# Side-chain swaps in a minibinder against RHTO0S24e01266g1_1

The target was RHTO0S24e01266g1_1 from Rhodotorula toruloides.

Target sequence: MSASQQHQNPWTEQPKSLDDLKTYLVVVPDVPESKRMEVRSQHLEEARPAFANGWFIEAGATFADDSRTTMTGSYLLMRGESPEQIKARLSKDIYSEGGAWDVPNAQITPVFRAKH

Starting binder sequence: QSKSQRAAEILMKFVAEGKKSGLSDDEIKAAGRELVEKFIKEGLIKKEEFPEFYKFFLEYMDYLNGNHFDLLF

This is the structural model for those sequences.
Amino acid sequence: MSASQQHQNPWTEQPKSLDDLKTYLVVVPDVPESKRMEVRSQHLEEARPAFANGWFIEAGATFADDSRTTMTGSYLLMRGESPEQIKARLSKDIYSEGGAWDVPNAQITPVFRAKH
Amino acid sequence: QSKSQRAAEILMKFVAEGKKSGLSDDEIKAAGRELVEKFIKEGLIKKEEFPEFYKFFLEYMDYLNGNHFDLLF
Repeated sequence: MSASQQHQNPWTEQPKSLDDLKTYLVVVPDVPESKRMEVRSQHLEEARPAFANGWFIEAGATFADDSRTTMTGSYLLMRGESPEQIKARLSKDIYSEGGAWDVPNAQITPVFRAKH
Repeated sequence: QSKSQRAAEILMKFVAEGKKSGLSDDEIKAAGRELVEKFIKEGLIKKEEFPEFYKFFLEYMDYLNGNHFDLLF
């Protein structure tokens, strides 16, 4: 039974108050033999409410080097209550349930955003 | 590295090398379509995965051209 059959998009929940959330820089590596290409279309579709609801501020792929031809994971600038709550929610993303992200090894760093 | 990851890496290297060599976008698109078809013949991707893989290819080209919505997240 595939993860997509029992999967619920974790990003459709609206936060009660964005002002009560903190901002984090997240770098989440892919697992070995990542299935990112298999679930990418669903992941991108499900990320739309993550941006709309304010969970994600910015996101992209990470690469092994400057050639930018070997993907290694994702980065996110995102909002959450704590690193633990962020890991719990990321663990429900289709990239995690579908075998792409290695959420236990994500680096989650609190940040303030510079304004210019 | 999974078969689909290897295919994606080969395709990104192909695009990057083509741009570095001065090929036009049209030249890269034509050759890249043939490359993805070769992936199917070699078993790196399934036939039904062609539309999504070709979409990924076009999005990566857009990224290298300075357009980076919907890329590789």

All structures and outcomes here were computed, not measured, and real binding may differ.

## Helix faces and the C-terminal tail

Round 1 combined E52G and F56P in the binder's helix 3 with L71A in its tail, and the variant greatly underperformed the starting design in silico. Binder Phe56 had rested against target Met37, Arg40 and Met71, and binder Glu52 against target Ser41, while Leu71 had only grazed target Arg40. The variant could not be placed reliably on the target. Glycine and proline both tend to destabilize helices, so the swaps may have disrupted helix 3 as well as removing an aromatic contact. The starting design remained the template, the best design so far and the basis for further swaps.

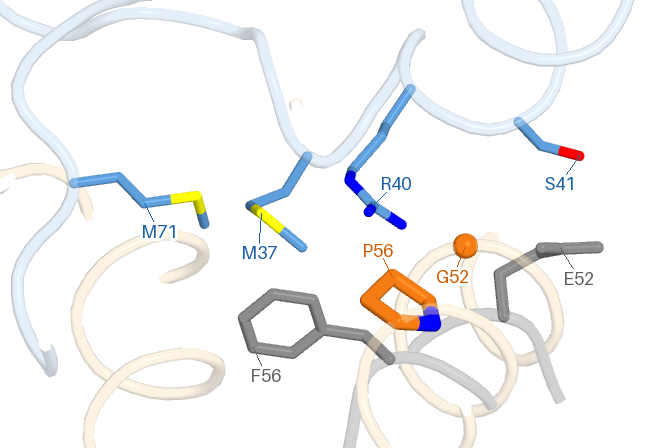
Binder swaps F56P and E52G, with old side chains in gray, new ones in orange, and target Met37, Arg40, Ser41 and Met71 in blue. In every panel, a dashed line is a polar contact in that particular model; the description keeps to bonds found in a majority of the models.

In round 2, K13H in helix 1 with L71D and F73M in the tail was predicted to diminish binding. Binder Phe73 had filled a largely hydrophobic pocket that included target His43, Leu44, Ala47, Ala59, Leu76 and Trp101. Methionine covered only part of it, and binder His13 largely lost the lysine's contact with target Thr69. Binder Ser4 also left target Met37, and binder Glu9 lost its hydrogen bond to target Thr70. New backbone hydrogen bonds from the tail to target Arg36 and Arg40 apparently did not compensate.

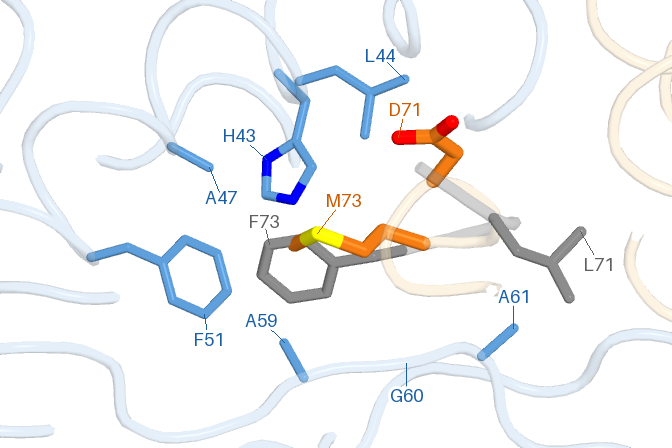
F73M and L71D beside target His43, Leu44, Ala47, Phe51 and Ala59.

Round 3 paired K13M with A16E in helix 1 and underperformed the template in silico. Binder Met13 packed against target Thr69 as lysine had, and Glu16 merely brushed target Ser67 and Thr69, the latter already within alanine's reach. These contacts did not explain the result, although the helix face had become more negative.

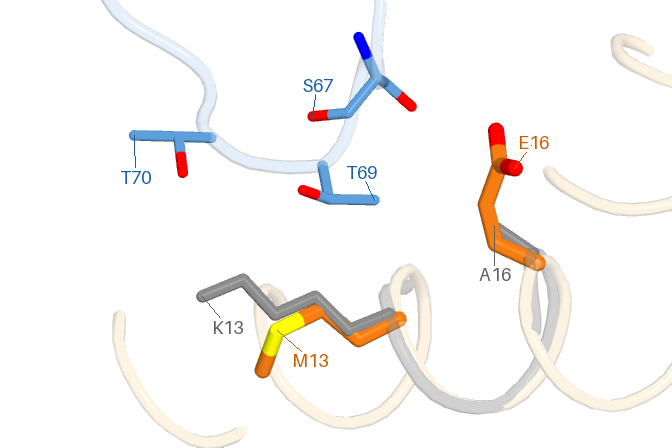
K13M and A16E near target Ser67, Thr69 and Thr70.

The swaps of round 4, Q1R at the N-terminus, M12Q in helix 1 and F56Y in helix 3, were predicted to diminish binding sharply. No dependable binding geometry emerged. Binder Gln1 had only skimmed target Glu33, but binder Met12 had lain against target Thr69 and Met71, sharing the latter with binder Phe56. Adding polar groups at both 12 and 56 plausibly spoiled a hydrophobic cluster, though neither swap was tested alone.

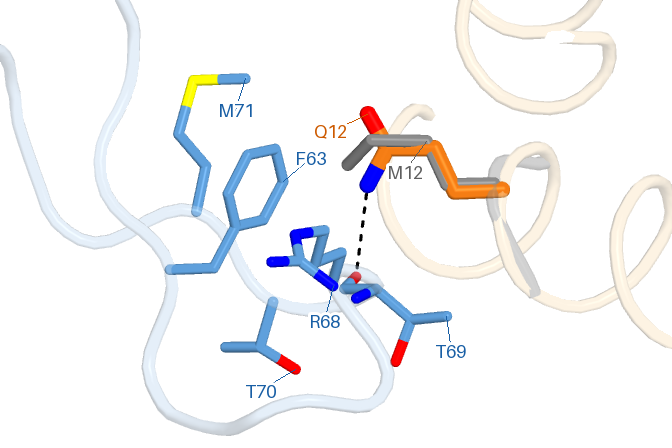
M12Q among target Phe63, Thr69, Thr70 and Met71.

Round 5 made the single helix 1 swap Q5M, which was predicted to boost binding. Binder Gln5 had touched target Ser34 and hydrogen-bonded to its backbone. Methionine gave up that bond but lay against target Ser34, Arg36, Met37 and Met71. Its flexible, nonpolar chain probably helped by extending the hydrophobic cluster around the target's methionines. This variant became the template.

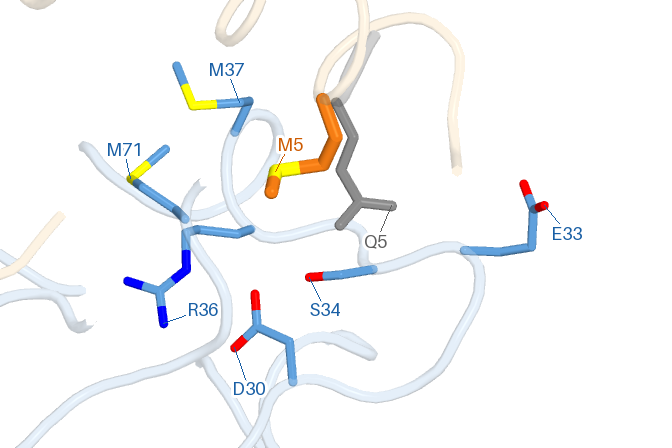
Q5M with target Ser34, Arg36, Met37 and Met71.

## The tail and accompanying helix positions

In round 6, F73I at the end of the tail left predicted binding about the same. In the new template's model, the only steady contact of binder Phe73 was a backbone hydrogen bond to target Tyr95. Isoleucine kept it, added another to target Arg36, and nestled against target His43, Leu44, Phe51 and Ala59, while binder Met12 reached target Phe63. The added contacts brought no advantage, perhaps because the tail was loosely positioned, and the swap was not kept.

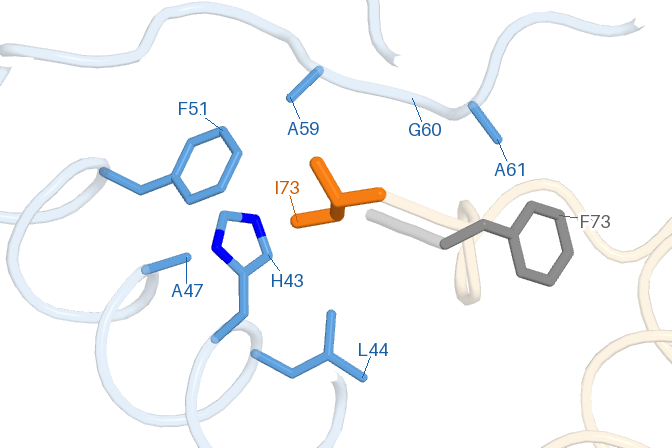
F73I beside target His43, Leu44, Phe51 and Ala59.

Round 7 introduced E9Y and K13N in helix 1 with L72I in the tail, and underperformed in silico by a wide margin. Binder Tyr9 stayed against target Thr70 but exchanged glutamate's hydrogen bond to that residue for one to the backbone of target Met71. Binder Asn13 still met target Thr69, and Ile72 paired backbones with target Ala61, where leucine had made only glancing contacts. Other gains included a salt bridge from binder Glu52 to target Arg40. However, binder Ser2 lost its hydrogen bond to target Glu33, and binder Ser4 lost target Met37 and Glu38. The binder may have shifted at the expense of its N-terminal grip.

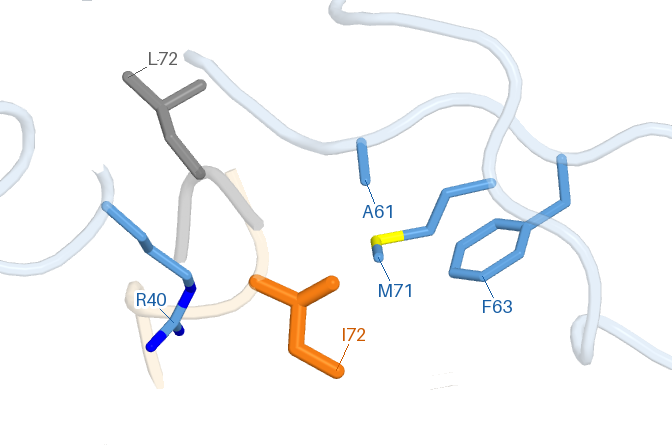
L72I near target Arg40, Ala61, Phe63 and Met71, with the old binder overlaid on the new pose.

The tail swaps of round 8, D70E, L72I and F73M, performed on a par with the template in silico and were set aside. None of the new residues held a lasting contact, so the hydrogen bond to target Tyr95 disappeared, while binder Tyr63 settled against target Arg68. This tolerance suggested that the template depended more on its helices than on its tail.

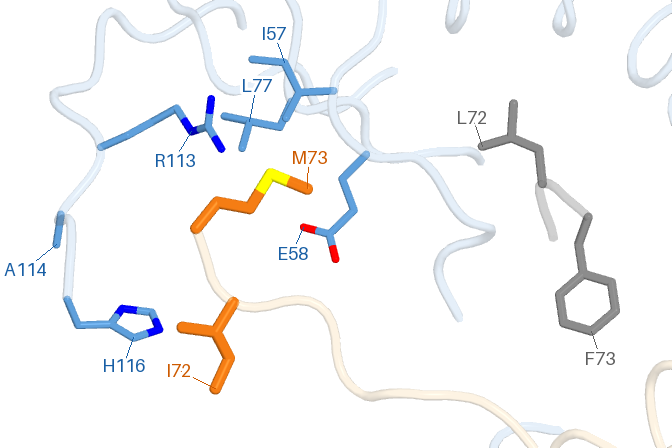
F73M and L72I with target Ile57, Glu58, Leu77 and Arg113, the old binder overlaid on the new pose.

Round 9 tested D70V alone, with no appreciable change in predicted binding. Neither aspartate nor valine at this tail position engaged the target consistently. A backbone hydrogen bond appeared between binder Leu71 and target Arg40, without evident benefit.

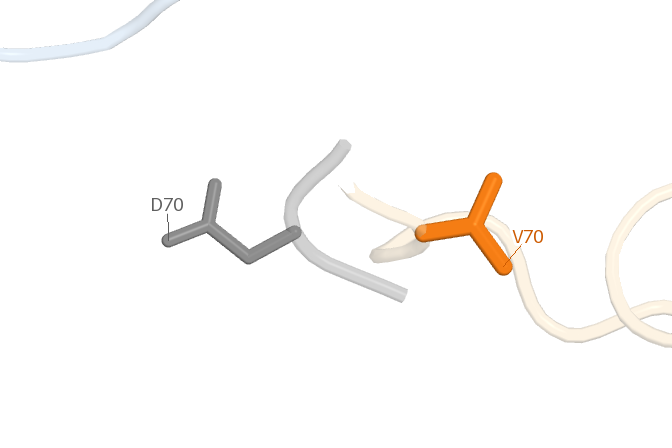
D70V, with the old binder overlaid on the new pose and no target residue near enough to draw.

D70S, in round 10, roughly matched the template in silico. Unlike aspartate, serine came just within reach of target Ala59. Binder Tyr63 also met target Arg68, and binder Phe73 met target Ser74. Position 70 seemed indifferent to charge and polarity, and the template retained Asp70.

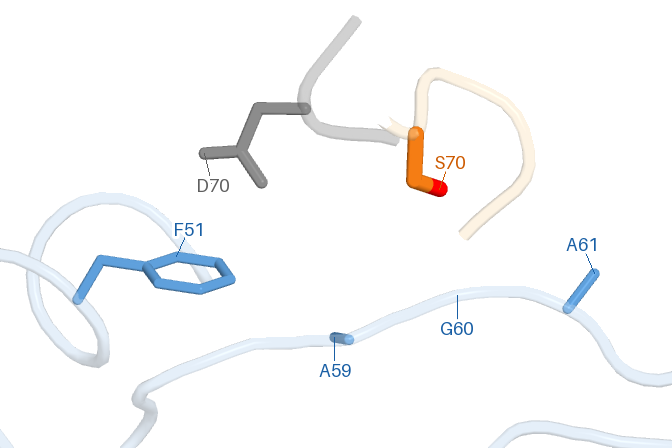
D70S near target Phe51, Ala59, Gly60 and Ala61.

Round 11 combined E52D in helix 3 with L71N in the tail and outperformed the template in silico. Binder Glu52 had packed against target Ser41, whereas the shorter aspartate touched it only lightly. Binder Leu71 had leaned on target Leu44, whereas asparagine just skirted target Leu44 and Ala59. These lighter contacts did not account for the gain, and neither swap could be credited separately. Both were carried forward.

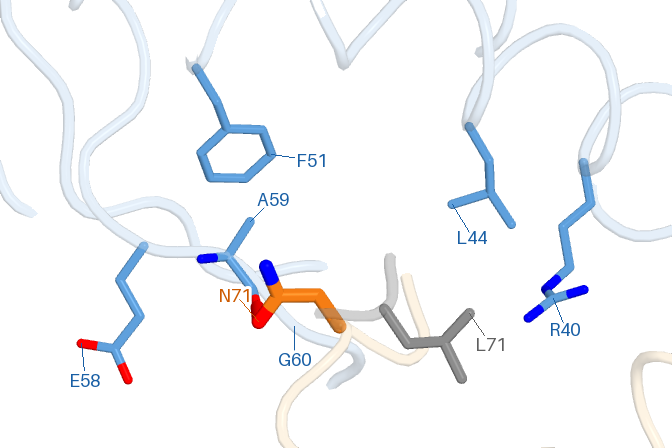
L71N beside target Arg40, Leu44, Phe51 and Ala59.

In round 12, the tail swap N71D made little difference to predicted binding. Aspartate formed a backbone hydrogen bond to target Arg40 in place of asparagine's faint contacts with target Leu44 and Ala59. As in round 9, this bond brought no clear advantage, and binder Asn71 stayed.

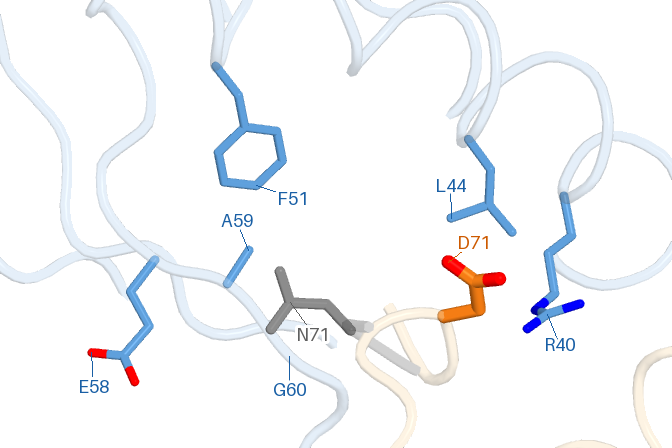
N71D with target Arg40, Leu44, Glu58 and Ala59.

## The edge of helix 3, helix 1 and the chain ends

Round 13 brought together G18A in helix 1, S24T in the following loop and E59D in helix 3, a set predicted to boost binding. Binder positions 18 and 24 had no stable target contact before or after, and Asp59 preserved glutamate's salt bridge to target Arg40. The only new feature, binder Lys55 approaching that like-charged arginine, offered no explanation. Alanine may have steadied helix 1, or the shorter acid may have restrained the salt bridge, but neither idea was tested separately. All three swaps entered the template.

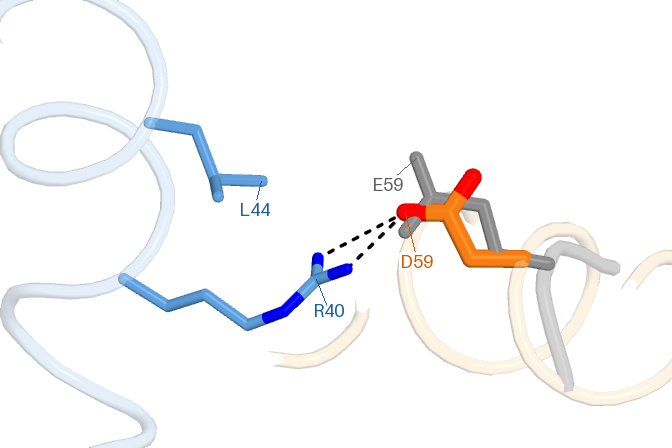
E59D near target Arg40 and Leu44.

The helix 1 swaps of round 14, M5Q and E17R, underperformed this template in silico. The restored binder Gln5 regained its hydrogen bond to the backbone of target Ser34 and touched target Glu33, but lost target Arg36, Met37 and Met71. Binder Met12 also parted from target Phe63. Position 17 formed no lasting contact with either side chain. Taken with round 5, this pointed to lost methionine packing as the likely cause.

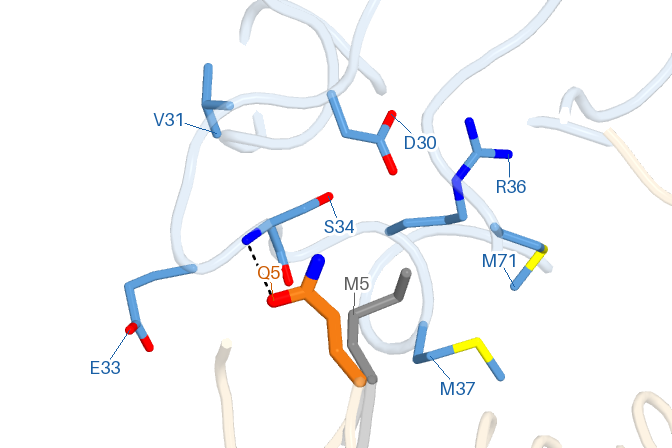
M5Q among target Glu33, Ser34, Arg36, Met37 and Met71.

In round 15, Q1W at the N-terminus and K13T in helix 1 were together predicted to diminish binding. Binder Trp1 retained the backbone hydrogen bond to target Glu33, but the short Thr13 scarcely reached target Thr69, against which lysine had packed. Binder Met5 lost target Arg36 and Met37, and binder Glu9 no longer packed against target Thr70. Helix 1 appeared less well seated, though either swap could have been responsible.

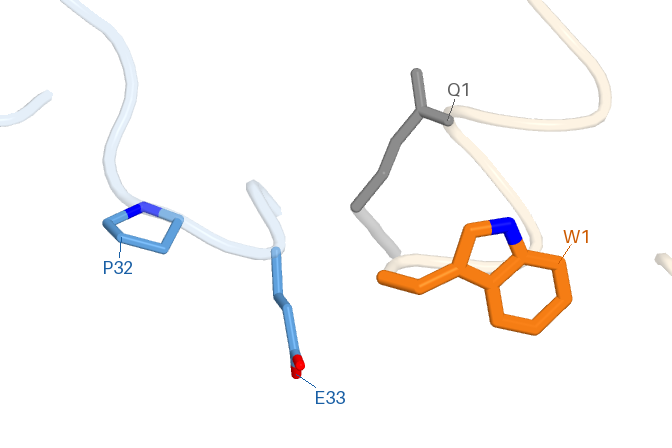
Q1W beside target Pro32 and Glu33.

Round 16 paired Q1M with N71D, at opposite ends of the binder, and came out about level with the template in silico. Binder Met1 kept the backbone hydrogen bond to target Glu33. Binder Asn71 had rested on target Ala59 in this template, whereas aspartate only brushed target Arg40, Leu44 and Ala59. That small contact seemed dispensable, and neither swap was adopted.

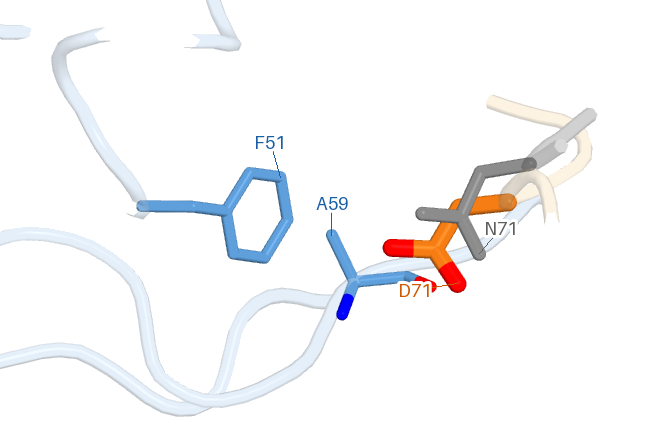
N71D near target Phe51 and Ala59.

Round 17 isolated Q1M, and predicted binding was essentially unchanged. The hydrogen bond to target Glu33 persisted, consistent with a main-chain interaction that did not need a particular side chain. The template kept Gln1.

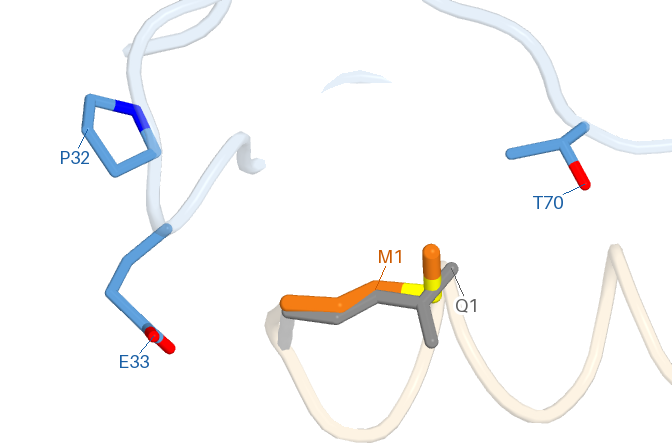
Q1M with target Pro32, Glu33 and Thr70.

In round 18, the helix 3 swap K55Y underperformed in silico. It removed the positive charge of binder Lys55 from beside target Arg40, but tyrosine found no steady partner. Binder Phe73 gained contact with target Leu76, while binder Met5 lost target Met37. Any relief of repulsion may have been outweighed by that loss, although the contacts did not show how the swap caused it.

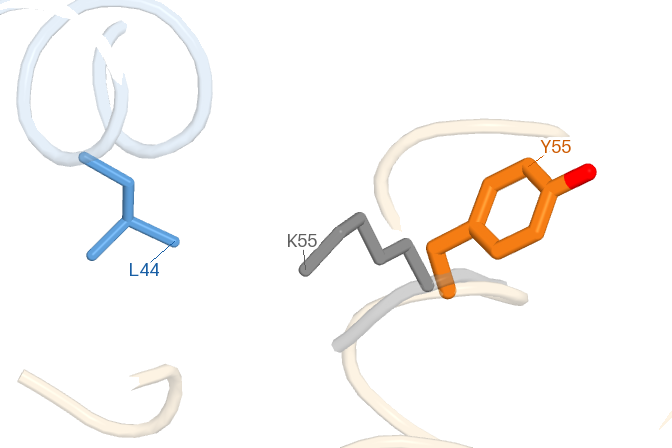
K55Y near target Leu44.

## The whole interface

The best design overall came from round 13. It carried Q5M, G18A, S24T, E52D, E59D and L71N, and far outperformed the starting design in silico, with a confidently predicted interface.

Final binder sequence: QSKSMRAAEILMKFVAEAKKSGLTDDEIKAAGRELVEKFIKEGLIKKEEFPDFYKFFLDYMDYLNGNHFDNLF

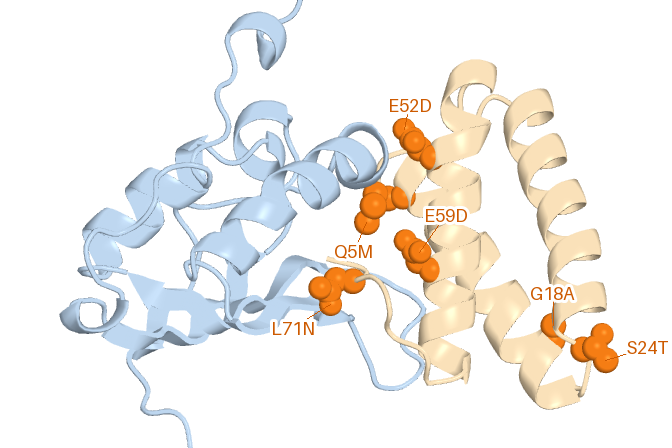
The final complex, with the target in pale blue, the binder in pale orange and side chains that differ from the start as orange spheres.

The predictions favored a nonpolar center over target Met37 and Met71, supplied by binder Met5, Ala8, Met12, Phe53 and Phe56. Methionine over glutamine at position 5 was the best-supported preference. Around this center, binder Gln1, Ser2 and Ser4 hydrogen-bonded to target Glu33, Ser34 and Glu38, binder Glu9 to target Thr70, and binder Tyr60 to the backbone of target Arg68. An acid at binder position 59 paired with target Arg40. Aspartate at binder positions 52 and 59, like Ala18, Thr24 and Asn71, was favored only as part of combined swaps.

The tail was more permissive. Binder Phe73 occupied the pocket by target His43, Leu44 and Phe51, but isoleucine served about as well. Position 70 accepted varied side chains, and position 71 took asparagine or aspartate.

The predictions disfavored tyrosine at binder position 55 and every variant that replaced Lys13, although that lysine was never changed alone. The largest predicted losses came from combinations that put glycine and proline into helix 3, added polar groups at positions 12 and 56, or included tyrosine at position 9. Overall, they favored keeping both helices intact and seated on the target's methionines over adding hydrogen bonds in the tail.